The target was acyl carrier protein from Bacteroidota, possibly a single domain of it.

Target sequence: MENFKKTFDKLLIDTLGISQEDIKFDVHFTNDLGADSLDLVELTIEFEKVFKITIPDKDVEQLQTIGDVESYLKKQVELCLKY

Starting nanobody, numbered sequentially along the chain: QVQLQESGGGLVQAGGSLRLSCAASGSISSIILSGWYRQAPGKEREFVAAIIFEDFIVYADSVKGRFTISRDNAKNTVYLQMNSLKPEDTAVYYCAVRVVENREYRYWGQGTQVTVSS

Nothing was measured here; all structures and outcomes came from computational prediction.

## Mutant 1

The first substitution was R to W at position 106, in CDR3. The arginine had hydrogen-bonded to the backbone of the target's last residues, L81, K82 and Y83, and rested against Y83. With tryptophan in place, the target was predicted to be engaged far better, and this mutant became the current lead. W106 packed against all three residues, and binder W108 also reached target Y83. A broad ring probably suited this largely nonpolar tail better than the hydrogen bonds had.

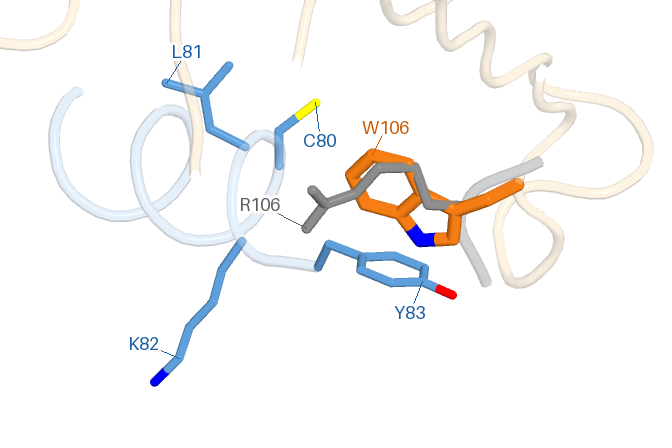
R to W at position 106 beside target C80 to Y83, with the old side chain gray, the new one orange and target residues blue. Only one of the repeated predictions is pictured each time, with dashes for its possible hydrogen bonds; a bond that most other predictions lack is treated as absent in the text.

## Mutant 2

S to E at position 30 replaced a CDR1 serine that only grazed target K52. Predicted binding was about the same, so the lead stayed. E30 formed a salt bridge with that lysine, perhaps too exposed to water to add much.

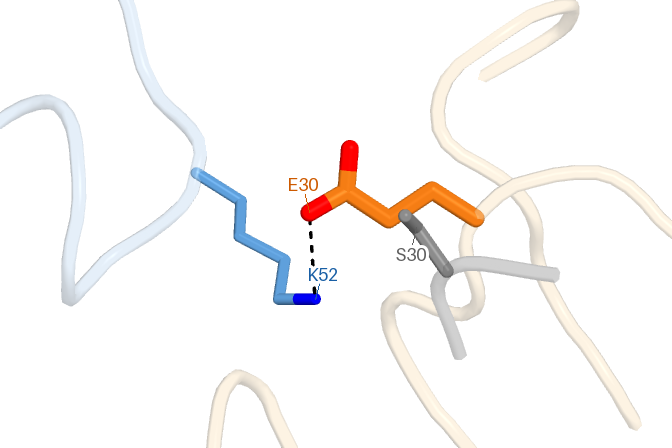
S to E at position 30, with target K52.

## Mutant 3

V to L at position 58 was paired with W to K at position 106. The CDR2 valine had touched target M1 and L81, and the tryptophan had covered the tail. Modelled binding was far worse than that of the current lead, and no reliable complex emerged. Losing the ring was a plausible cause, though the leucine may have contributed.

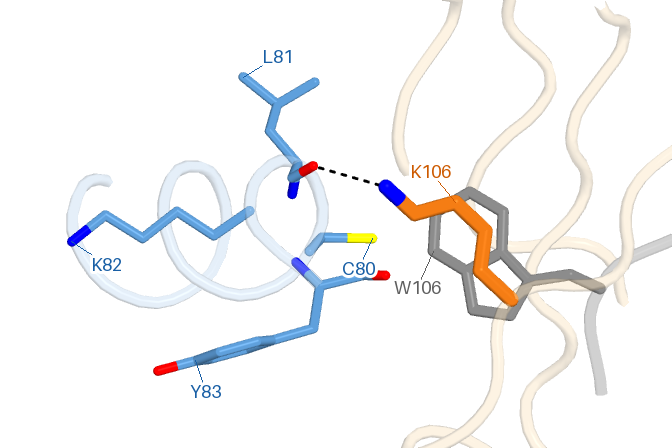
W to K at position 106, with target C80 to Y83.

## Mutant 4

S to Q at position 30 again replaced the serine at the edge of target K52. This sequence was predicted to bind about as tightly as the lead and was not kept. Glutamine also just brushed the lysine, suggesting a peripheral position.

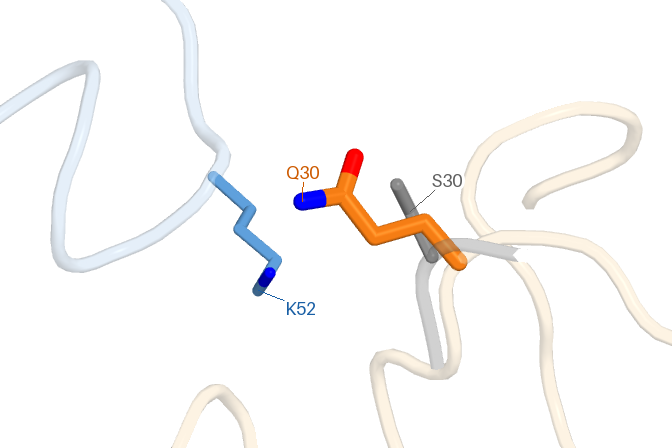
S to Q at position 30, with target K52.

## Mutant 5

Y to D at position 59 came with R to H at position 103. The CDR2 tyrosine had skimmed target E2, while the CDR3 arginine had hydrogen-bonded to the backbone of target K52. The model suggested that the pair hindered recognition, and both were dropped. Neither new residue held a contact, and CDR2 lost hydrogen bonds to target E2 and N3. Histidine may have been too short, or aspartate repelled by E2.

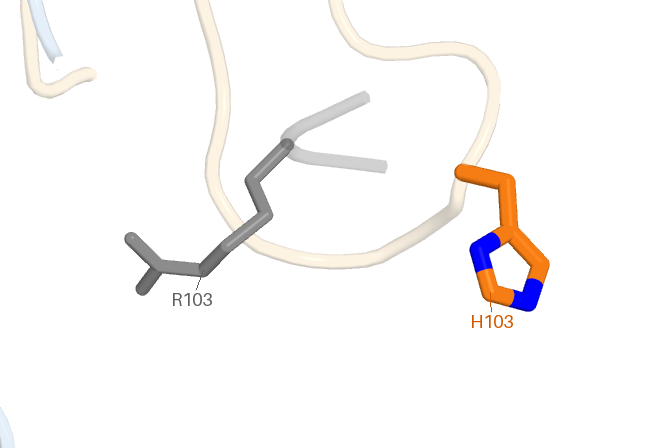
R to H at position 103, with the old binder laid onto the new pose and no target residue near enough to draw.

## Mutant 6

L to A at position 33 accompanied W to R at position 106. The CDR1 leucine had packed against target C80 and L81, next to the tryptophan's site on the tail. Once both were introduced, the predicted interaction weakened sharply, leaving no trustworthy pose. The starting design had docked with R106, so shrinking L33 probably added to the damage.

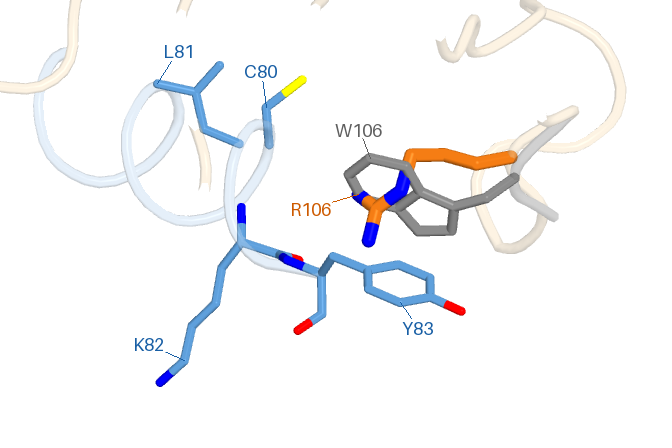
W to R at position 106, with the mutant laid onto the earlier design's pose beside target C80 to Y83.

## Mutant 7

V to I at position 100 altered a CDR3 residue lying against target K52. With isoleucine, the target was expected to be engaged about as well as by the current lead, which was retained. The contact was unchanged, so the extra carbon apparently added little.

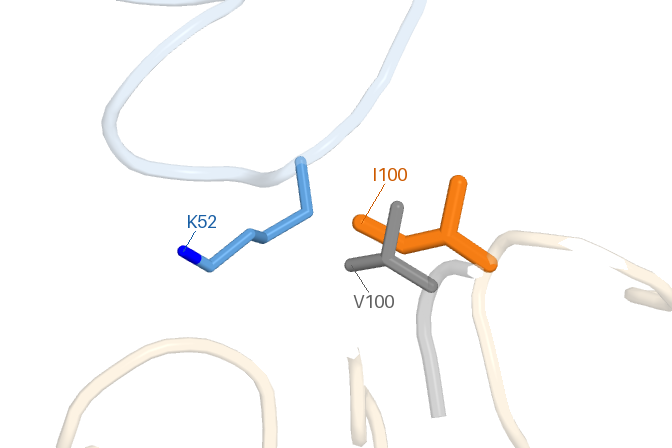
V to I at position 100, with target K52.

## Mutant 8

I to W at position 32 was combined with L to V at position 33. The isoleucine had lightly touched target K52 and C80, and the leucine had sat against C80 and L81. Computed binding was far weaker, and the pair was discarded. W32 packed on target C80, but V33 hardly reached C80 or L81. The shorter residue may have left a gap, or the tryptophan may have crowded the site.

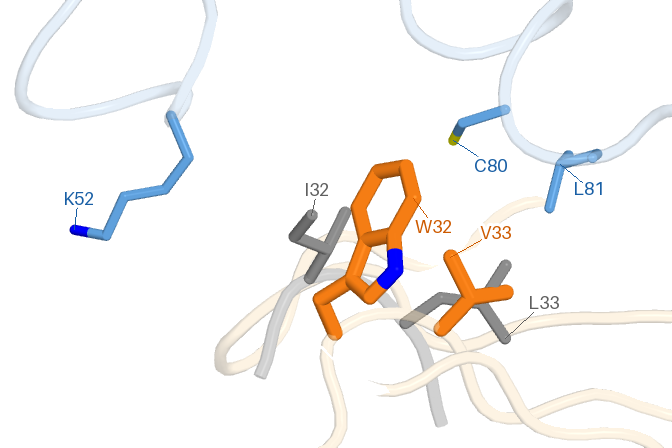
I to W at position 32 and L to V at position 33, with target K52, C80 and L81.

## Mutant 9

R to F at position 103 replaced the arginine bonded to the backbone of target K52. Predicted binding was worse than that of the current lead, which stayed. F103 lay against target C80 instead, and binder V100 lost contact with K52. Together with the earlier histidine mutant, this suggested that a long hydrogen-bond donor mattered here.

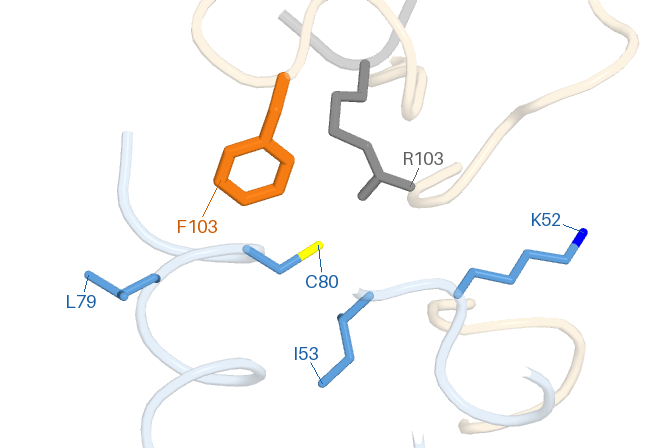
R to F at position 103, with target K52, I53, L79 and C80.

## Mutant 10

F to E at position 56 and I to L at position 57 were made together in CDR2. The phenylalanine had contacted target M1, N3, F4, T7 and F51, and the isoleucine had touched target E2 and formed a backbone hydrogen bond with it. This sequence bound more loosely in the prediction and was set aside. E56 hydrogen-bonded to the backbone of target M1 and F4 but lost T7 and F51, while the bond from position 57 shifted to M1. A charge beside target F4 may have been costly, though neither substitution was isolated.

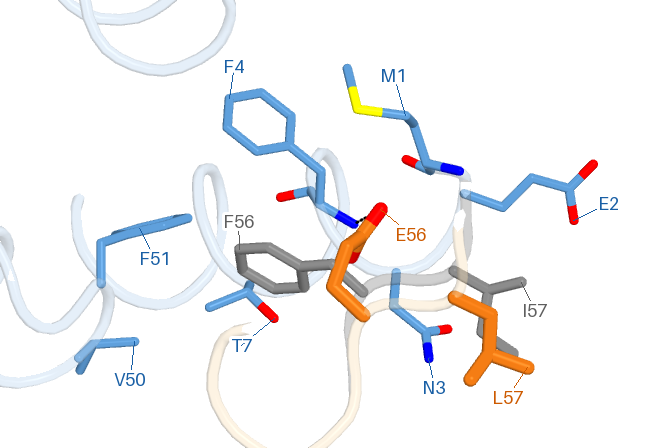
F to E at position 56 and I to L at position 57, with target M1 to F4, T7, V50 and F51.

## Mutant 11

F to V at position 56 changed only that phenylalanine, which spanned the target's N-terminal residues and F51. The model suggested enhanced recognition, and this mutant became the current lead. V56 packed only against target F4, but binder D55 gained a hydrogen bond to target T7 and binder I52 reached target L81. A smaller hydrophobic residue may have let the loop settle more comfortably.

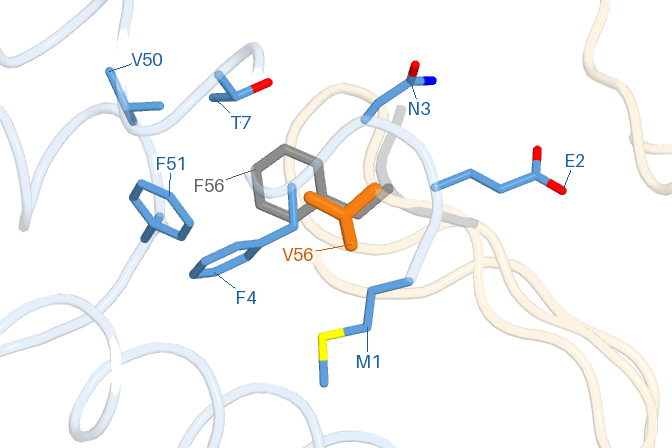
F to V at position 56, with target M1 to F4, T7, V50 and F51.

## Mutant 12

L to E at position 33 was joined by F to Q at position 53, in CDR2. The leucine had contacted target C80 and L81, and the phenylalanine target F51 and V77. Once both were introduced, the modelled interaction weakened greatly, with no dependable docking arrangement. Polar groups probably suited these nonpolar surfaces poorly, but their separate effects were unknown.

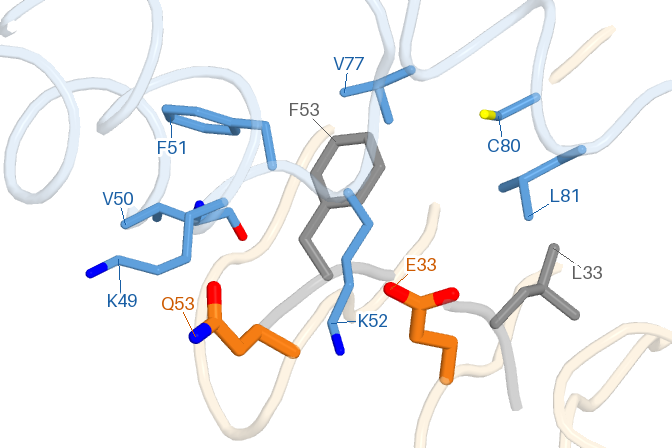
L to E at position 33 and F to Q at position 53, with target K49 to K52, V77, C80 and L81.

## Mutant 13

L to Y at position 33 replaced the leucine against target C80 and L81 on its own. With tyrosine, the target was predicted to be engaged far worse than by the current lead. Y33 still packed against both residues, so the contacts did not explain the drop. Given the other substitutions here, the site probably needed something close to leucine in size and character.

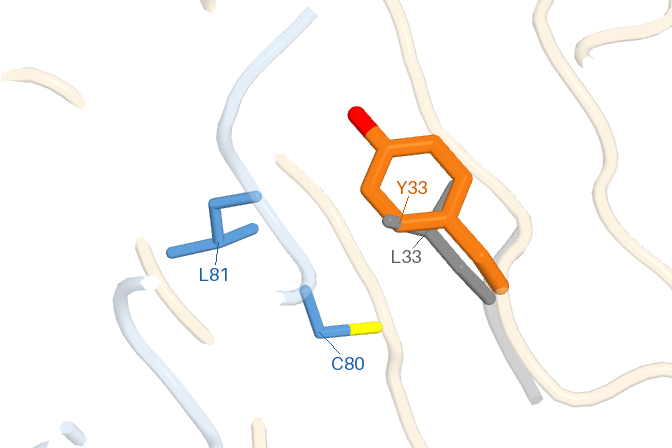
L to Y at position 33, with target C80 and L81.

## Mutant 14

Y to F at position 59 removed the hydroxyl from a residue that skimmed target E2. Expected binding was essentially the same, and the lead was unchanged. F59 made the same faint contact, so the hydroxyl seemed dispensable.

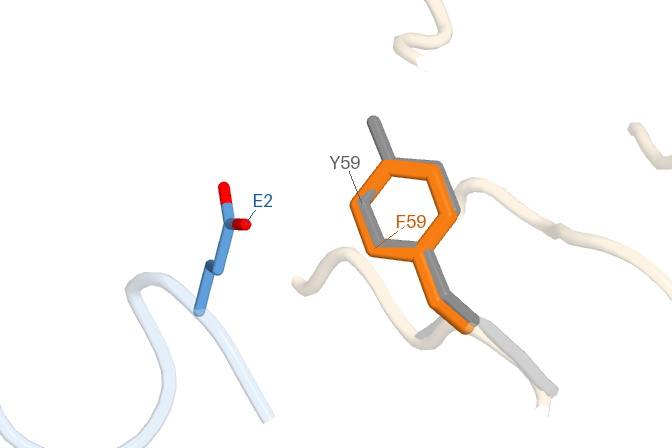
Y to F at position 59, with target E2.

## Mutant 15

S to Y at position 30 and Y to Q at position 59 changed residues on the fringes of target K52 and E2, respectively. Computed binding was worse than that of the current lead, so neither was kept. Both contacts remained marginal and offered no explanation.

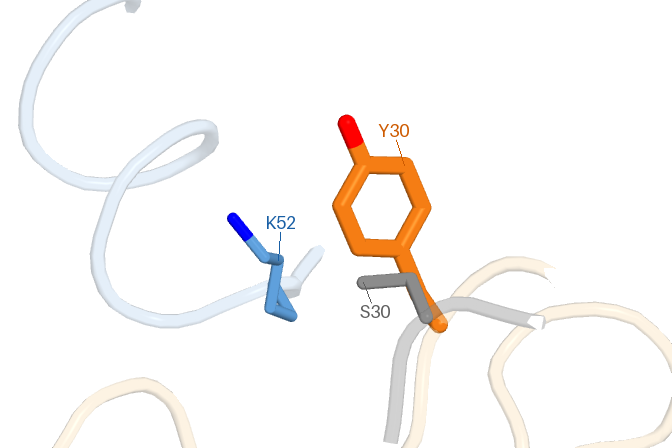
S to Y at position 30, with target K52.

## Mutant 16

F to P at position 53 was made with E to P at position 54. The phenylalanine had packed against target F51 and V77, and the glutamate had formed a salt bridge with target K52. This sequence was predicted to bind far more tightly and became the current lead. P53 rested on target F51 and K52, and P54 on T7, V50 and F51. The prolines may have stiffened CDR2 in a shape matching this mostly nonpolar patch, outweighing the loss of the salt bridge and of the hydrogen bond from binder D55 to target T7. Neither was tested alone.

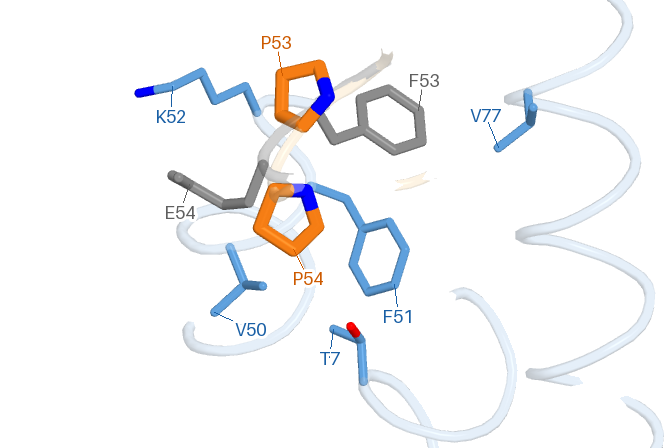
F to P at position 53 and E to P at position 54, with target T7, V50, F51, K52 and V77.

## Mutant 17

V to S at position 56 replaced the valine resting on target F4. The model suggested poorer recognition, so valine stayed. S56 still touched F4, but a small polar group was probably a worse partner for its ring.

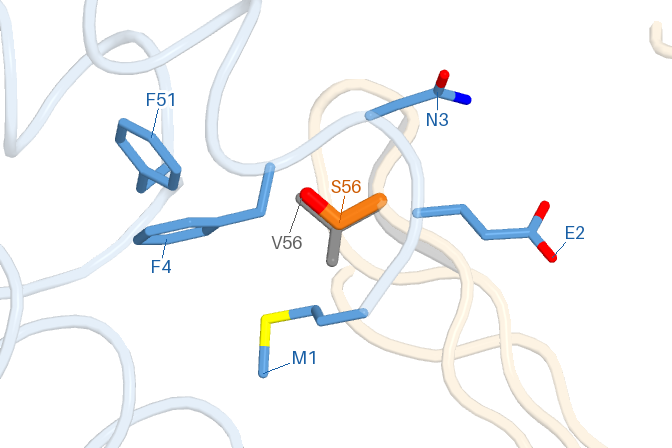
V to S at position 56, with target M1 to F4 and F51.

## What the predictions favored

The best design was mutant 16, carrying P53, P54, V56 and W106. It had a confidently modelled interface and was predicted to bind far better than the starting nanobody.

Final sequence: QVQLQESGGGLVQAGGSLRLSCAASGSISSIILSGWYRQAPGKEREFVAAIIPPDVIVYADSVKGRFTISRDNAKNTVYLQMNSLKPEDTAVYYCAVRVVENREYWYWGQGTQVTVSS

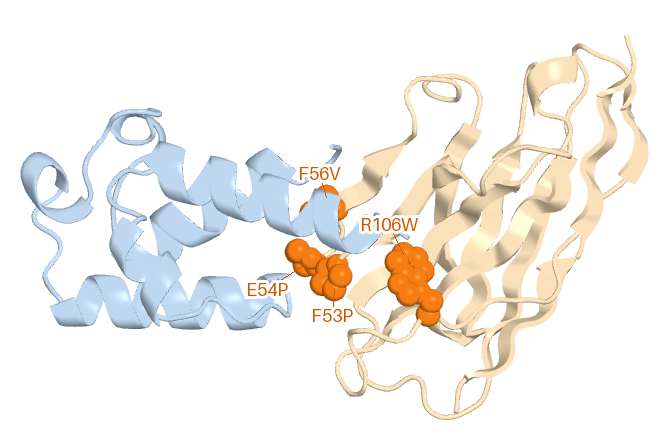
The whole final complex, with the target pale blue, the binder pale orange and side chains differing from the start as orange spheres.

The predictions favored nonpolar cover for the target's C-terminal end: a large aromatic at binder position 106 against L81 to Y83, and leucine at 33 against C80 and L81. In CDR2 they favored the proline pair at 53 and 54 over target T7 and V50 to K52, and a small hydrophobic residue at 56 against target F4. The polar contacts worth keeping appeared to be with the target's backbone, notably from binder R103 to K52 and from D55 and I57 to N3 and E2.

The changes to avoid were replacing L33 or R103, or putting a charged residue at 106 or a polar one at 56, although several were seen only in pairs. Single substitutions at 30, 59 and 100 made little predicted difference, even one that added a salt bridge to target K52.